# Designing a nanobody against a filamentous hemagglutinin family protein

The target is a filamentous hemagglutinin family protein from Pectobacteriaceae.

Target sequence: MVSPNRSTLAGYLEVGGKQASVMVANPYGITCDGCGFINTPQVTLTAGKPQFDAQGKLNGIEVKRGDITLTGQGLDASNSDYLSLISRTAQIKAGLNANDVQVVLGANQIDADGKITA

Starting nanobody, numbered sequentially: QVQLVESGGGLVQAGGSLRLSCGASGTTSISLMSGWYRQASGKQRELVASITLDGTTEYADSVKGRFTISRDNAKNTVYLQMNSLKPEDTAVYYCKALARRSIIYRYYWGQGTQVTVSS

A model of the two together, with the target as the first chain:
Amino acid sequence: MVSPNRSTLAGYLEVGGKQASVMVANPYGITCDGCGFINTPQVTLTAGKPQFDAQGKLNGIEVKRGDITLTGQGLDASNSDYLSLISRTAQIKAGLNANDVQVVLGANQIDADGKITA
Amino acid sequence: QVQLVESGGGLVQAGGSLRLSCGASGTTSISLMSGWYRQASGKQRELVASITLDGTTEYADSVKGRFTISRDNAKNTVYLQMNSLKPEDTAVYYCKALARRSIIYRYYWGQGTQVTVSS
């Protein structure tokens, strides 16, 4: 069964110019099939809903039911210092190439620093 | 506390075989992602083989067809079968696994085990 409105990442996301950390968020879920990242010291993939304060600053992530699936050609974060995967569940069916990684499953609320609050 | 402990290394003649084991303690599972890396003297640590939750494997080109990664979920153990060993396979072999501590999974490394292949 394919969930509607999921994100499918295939190919590389490159930050032009000065390096920057990236968050890809979709509360309905994320599939990575040969996805990768360039010029991104920290990458967060979340099947949660980012929450922002009045100034537009990240305030937290609410996680309900979404999953993260790695399939096909897998995930290449070898050019990043840190990869964070945050979701209800995860299906790792392909390679995950990362220098350092955190996978948080089952938490309902994550704060802006990535700390579990619920 | 999560610990990964490698065993099975040693000295072997070229053409021989060794089986490495990596046992995990302090975690309920290493099955999300496990792998073997190696580091020869003066070189960078490189991926040798990895295995995912659903059993999908990946191998370095230099070992493909000679090495086989496998896993025993009941024993929380990952293995590397190394056949047709060559002197260039000489290295310290490290187990790396995505292991659960509380509700967070992180990569952990073993201490390494020496494999020496003589001609």

All structures and outcomes here come from computation, and none has been measured in an experiment.

## 1. What do I104W and Y105L do?

In the binder's CDR3 loop, I104 rests against target Q102 and I116. Y105 touches target V103 and L105 and shares a backbone hydrogen bond with the former.

Prediction: Computed binding goes down, so the starting design remains the baseline. The variant has no reliable bound pose, and neither substitution can be blamed alone.

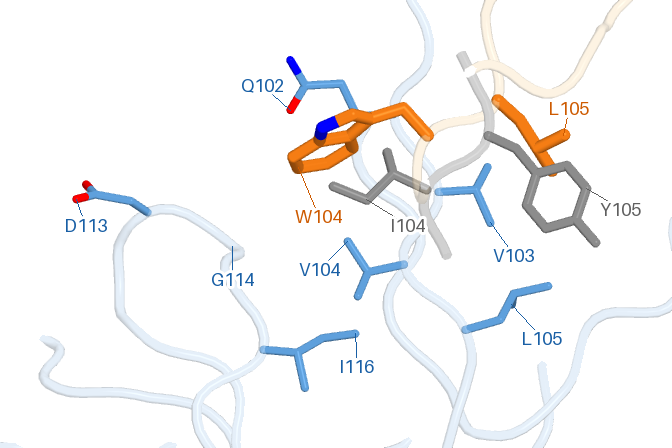
I104W and Y105L near target Q102, V103, L105 and I116, with old side chains gray, new ones orange and target residues blue. Each close-up shows one of several predicted models, with close polar atoms joined by dashes; the discussion ignores those that don't recur across predictions.

## 2. How does Y107W fare?

Y107, also in CDR3, touches target V101 and hydrogen-bonds to the backbone of target L96.

Prediction: Computed binding goes up, and Y107W is kept. Tryptophan loses that hydrogen bond but lies against both residues, while binder R106 gains a hydrogen bond to target Y82. The larger ring probably covers this hydrophobic patch better.

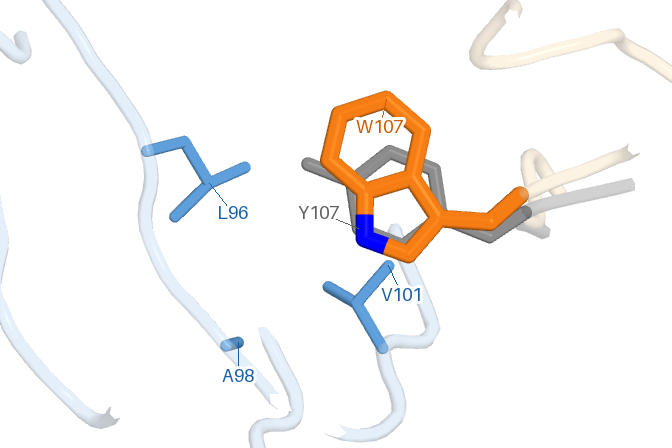
Y107W beside target L96, A98 and V101.

## 3. What happens with M33Y?

M33 sits in CDR1, against target G95.

Prediction: The predicted effect is positive, and M33Y joins the baseline. Tyrosine reaches target I92 and L96, whose aliphatic side chains likely suit a broad aromatic ring.

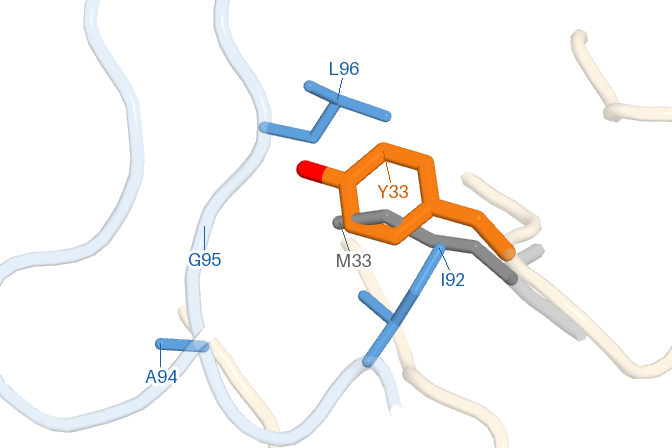
M33Y among target I92, A94, G95 and L96.

## 4. What does D54S do?

In CDR2, D54 lies against target K93. Serine removes its negative charge.

Prediction: Computed binding goes down sharply, so D54 stays. No dependable complex emerges. Losing an acid beside a lysine could matter, but the contacts do not explain so large a drop.

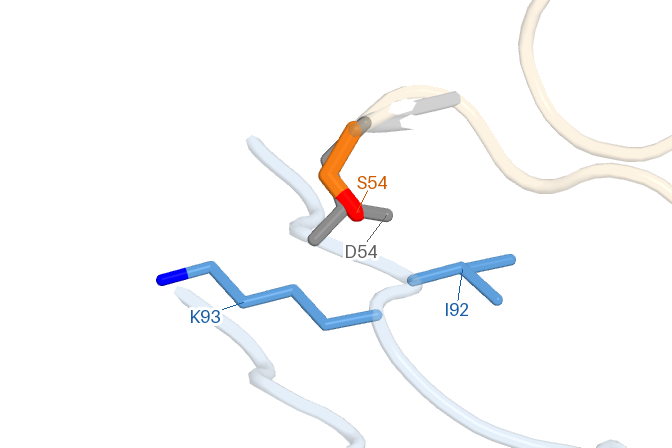
D54S near target I92 and K93.

## 5. How do T56I and Y105W fare together?

T56 in CDR2 only grazes target K93. Y105 in CDR3 contacts target V103 and L105, with a backbone hydrogen bond to the valine.

Prediction: The pair has a positive predicted effect and is carried forward. I56 settles against target K93, and W105 retains the tyrosine's contacts. Binder T52 loses a hydrogen bond to the backbone of target I92, and binder D54 loses contact with target K93. Added nonpolar surface at either new residue may outweigh those losses.

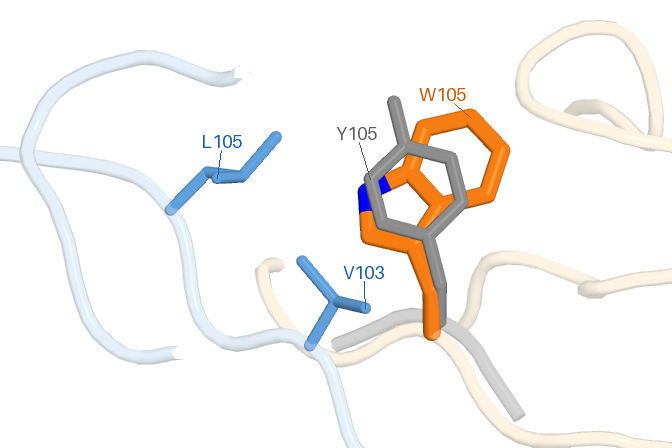
Y105W against target V103 and L105.

## 6. What follows from I103R?

I103 in CDR3 touches target I116 and forms a backbone hydrogen bond with target L105.

Prediction: Computed binding goes up, making this the new baseline. Arginine keeps both interactions and also contacts target N108, with a hydrogen bond. Its long chain seems to preserve the packing while bringing a polar tip to a new partner.

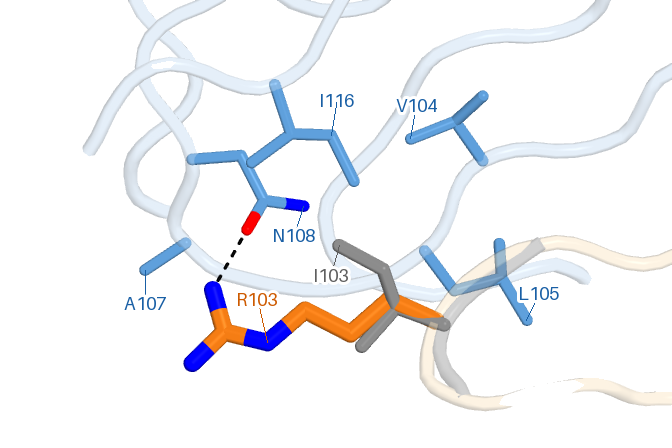
I103R near target L105, N108 and I116.

## 7. What does Y33K do?

In the baseline's CDR1, Y33 rests on target I92 and L96 and hydrogen-bonds to the leucine's backbone.

Prediction: The predicted effect is strongly negative, and Y33 stays. The variant finds no convincing pose, plausibly because a flexible, charged side chain is a poor replacement for a ring on this hydrophobic surface.

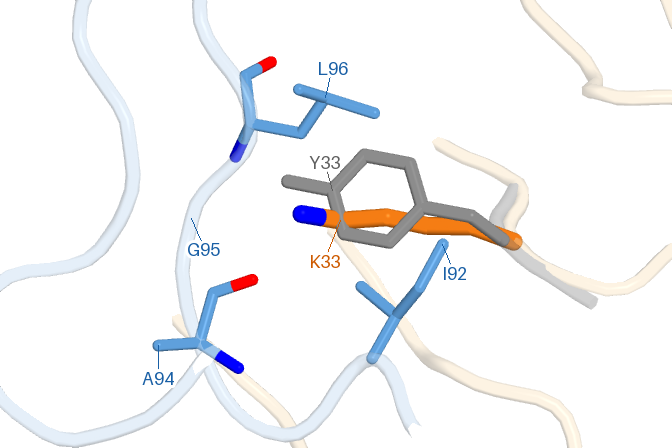
Y33K, overlaid on the baseline's pose, near target I92, G95 and L96.

## 8. What happens with T57P and W107F?

T57 in CDR2 has no consistent target contact. W107 in CDR3 lies against target L96, D100 and V101.

Prediction: Computed binding goes down, and both are dropped. F107 touches target L96 and V101 but misses D100, and binder I56 loses target K93. The smaller ring, a proline distorting CDR2, or both could be responsible.

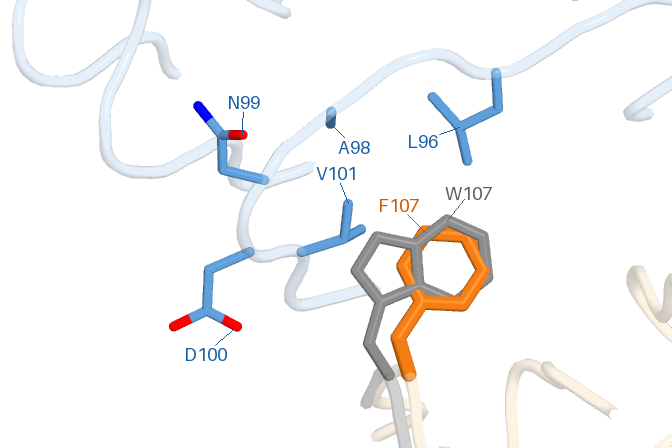
W107F beside target L96, D100 and V101.

## 9. How do Y33D and I104L fare?

Y33 anchors CDR1 to target I92 and L96, while I104 in CDR3 touches target Q102 and I116.

Prediction: Computed binding goes down steeply, leaving the baseline unchanged. There is no trustworthy pose to inspect. Charge at position 33 is a reasonable suspect after Y33K, although I104L may contribute.

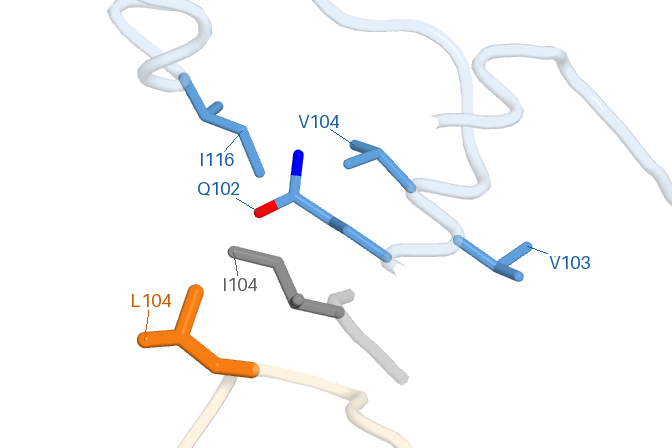
I104L, overlaid on the baseline's pose, near target Q102, V104 and I116.

## 10. What do I30P and S102D do?

Neither I30 in CDR1 nor S102 in CDR3 makes lasting contact with the target.

Prediction: The predicted effect is positive, and both enter the baseline. Neither new residue engages the target steadily. Binder L98 shifts from target V101 to V103, while binder Y33 and R103 lose their hydrogen bonds to the target backbone. These contacts do not explain the gain.

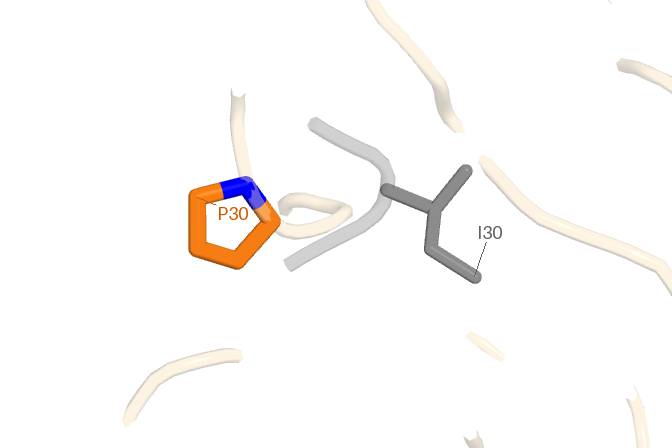
I30P, with no target residue close enough to draw.

## 11. What comes of Y33D with L98F?

Y33 in CDR1 now covers target I92, G95 and L96. L98 in CDR3 touches target V103.

Prediction: A large negative predicted effect rules out the pair, and no reliable complex forms. This again fits a poor tolerance for charge at position 33, but leaves the phenylalanine's own effect unknown.

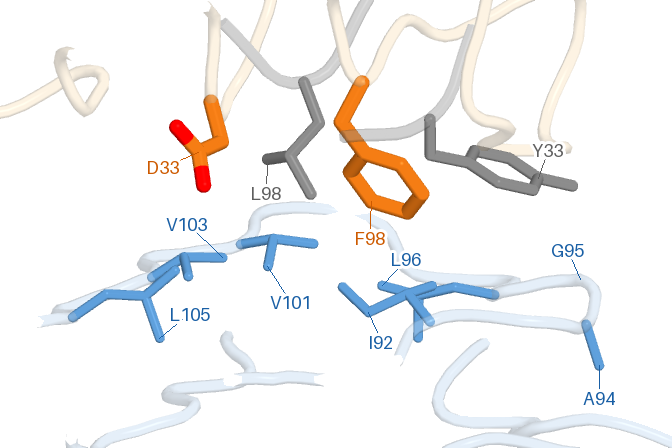
L98F and Y33D near target I92, L96, V101 and V103.

## 12. What happens with R100L and I104V?

Both positions are in CDR3. R100 has no stable target contact, and I104 now touches only target Q102.

Prediction: Computed binding goes up, and both are kept. Binder V104 contacts target Q102 and the target's own V104, while L100 finds no steady partner. Valine may fit this strand more neatly, though removing the arginine could also account for the gain.

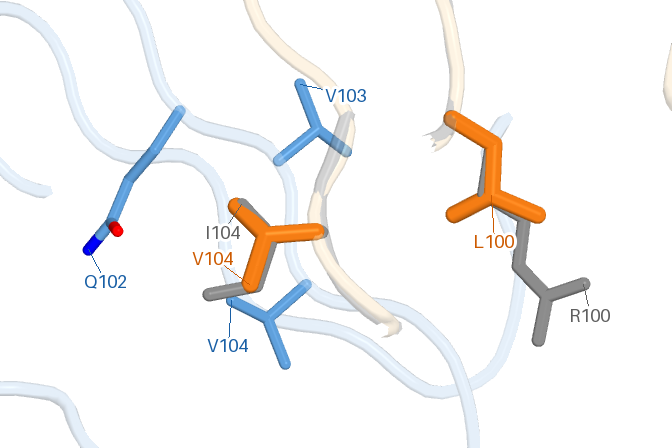
I104V and R100L, with target Q102, V103 and V104.

## 13. How does Y33Q fare?

In CDR1, Y33 covers target I92, G95 and L96 and again hydrogen-bonds to the leucine's backbone.

Prediction: The predicted effect is negative, so tyrosine remains. Glutamine keeps the hydrogen bond and contact with target L96 but loses I92 and G95. Binder T52 and L98 also lose target K93 and V103, respectively. The hydrogen bond apparently cannot make up for the ring's packing.

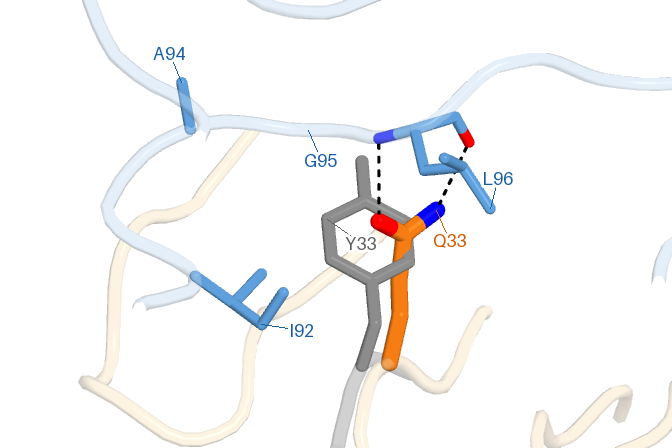
Y33Q among target I92, G95 and L96.

## 14. What does D54G do?

D54 in CDR2 now forms a salt bridge with target K93. Glycine removes the side chain entirely.

Prediction: Computed binding is about unchanged, and the baseline keeps D54. Glycine makes no steady contact, so the salt bridge looks dispensable here. Lost charge alone is therefore a weak explanation for D54S, where backbone preferences or the earlier baseline may matter.

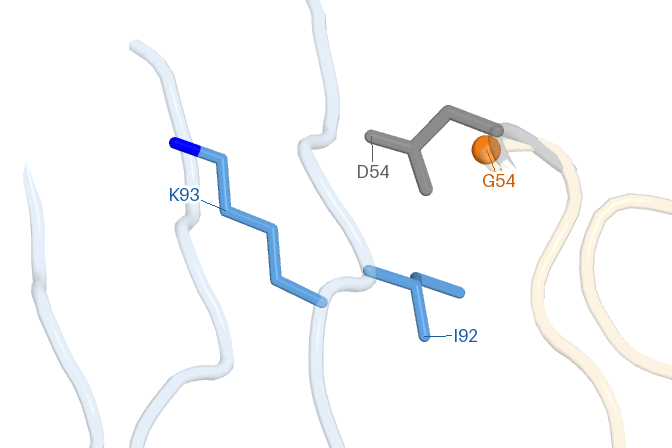
D54G near target I92 and K93.

## 15. What follows from L32I and R106Y?

L32 in CDR1 rests on target I92. R106 in CDR3 only brushes target Y82, V101 and Q102.

Prediction: Computed binding goes far down, and neither is kept. I32 still touches target I92, and Y106 lies against target Q102. The contacts offer no clear reason for the drop and do not single out either substitution.

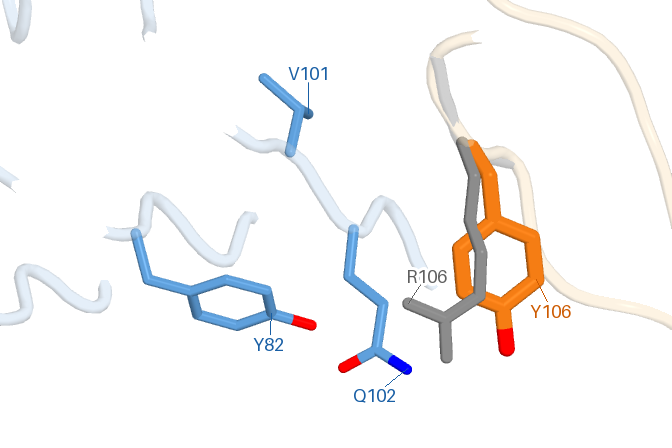
R106Y beside target Y82, V101 and Q102.

## 16. What does L32G do alone?

This trial removes the CDR1 leucine side chain that meets target I92.

Prediction: The predicted effect is strongly negative, so L32 stays. Glycine has no lasting target contact, and binder L98 loses target V103, although binder R106 gains a hydrogen bond to target Y82. The missing hydrophobic contact is the likely cause.

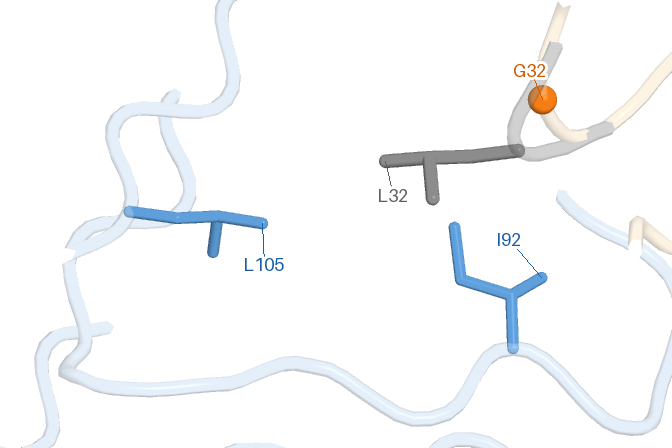
L32G near target I92 and L105.

## 17. What happens when I56P joins L32G?

L32 in CDR1 touches target I92, and I56 in CDR2 leans on target K93.

Prediction: Computed binding again goes down sharply, and the baseline stands. No credible pose is found. L32G is very costly alone, so the proline's share is unclear.

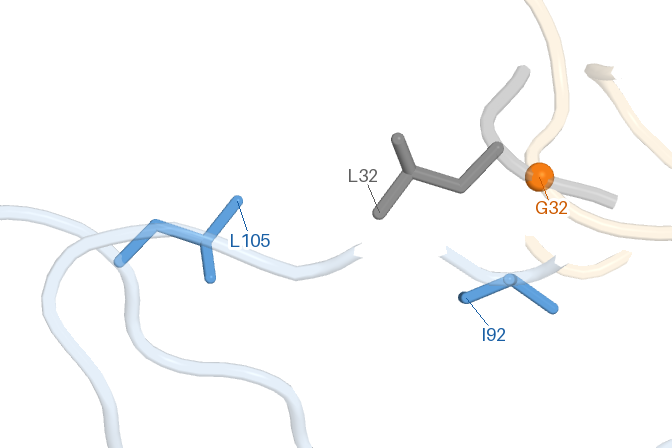
L32G with target I92 and L105.

## 18. How does V104T fare?

Binder V104 in CDR3 contacts target Q102 and V104. Threonine has a similar shape, with a hydroxyl replacing a methyl group.

Prediction: The predicted effect is roughly neutral, and valine is retained. Threonine keeps target Q102 but loses target V104, suggesting that the latter contact contributes little.

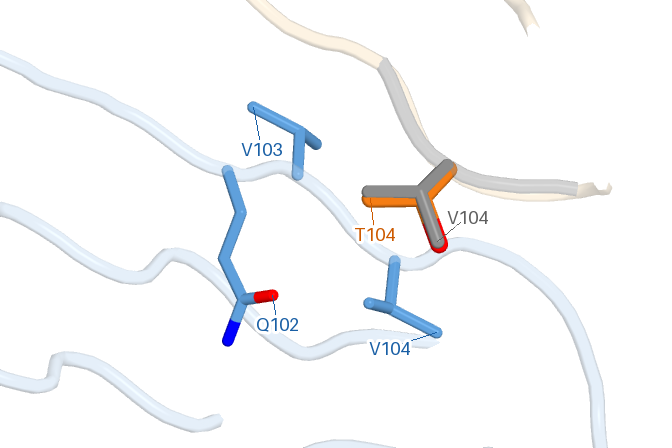
V104T beside target Q102, V103 and V104.

## The resulting design

The best design is the baseline from trial 12, carrying I30P, M33Y, T56I, R100L, S102D, I103R, I104V, Y105W and Y107W. Its computed binding is far better than the starting nanobody's, and its interface is modelled with confidence.

Final sequence: QVQLVESGGGLVQAGGSLRLSCGASGTTSPSLYSGWYRQASGKQRELVASITLDGITEYADSVKGRFTISRDNAKNTVYLQMNSLKPEDTAVYYCKALALRDRVWRWYWGQGTQVTVSS

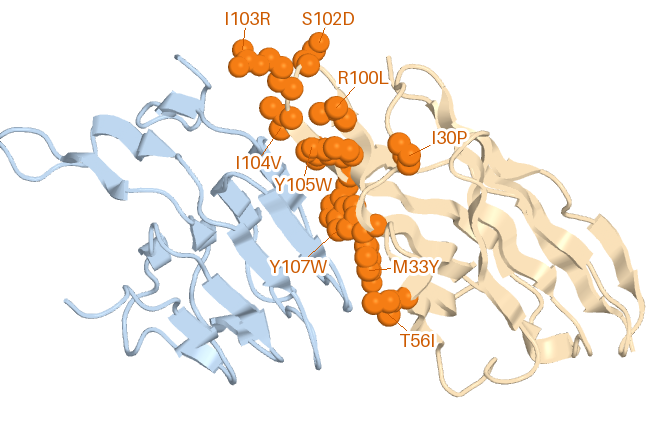
The whole final complex, with the target pale blue, the binder pale orange and side chains that differ from the start as orange spheres.

## What does this target want from a binder?

The predictions favor hydrophobic and aromatic coverage of the target from I92 to L105. In CDR1, that means leucine at 32 against target I92, and tyrosine at 33 across target I92, G95 and L96.

In CDR3, they favor tryptophan at 107, which finishes against target L96, D100 and V101 with a hydrogen bond to the backbone of target A98. Arginine is preferred to isoleucine at 103, although only its contact with target I116 persists in the final model. An aromatic residue at 105 covers target V103 and L105 while pairing backbones with that strand, and binder L98 adds packing on target V103. A small branched residue, valine or threonine, serves at 104.

In CDR2, T52, D54 and I56 gather around target K93, though the salt bridge appears optional. The substitutions at 30, 56, 100, 102, 104 and 105 were gained in pairs, so their individual value is uncertain.

The predictions argue against stripping the side chain from 32, replacing the ring at 33 with glutamine or especially a charged residue, and placing serine at 54. They also disfavor the pairs I104W with Y105L, T57P with W107F and, more strongly, L32I with R106Y.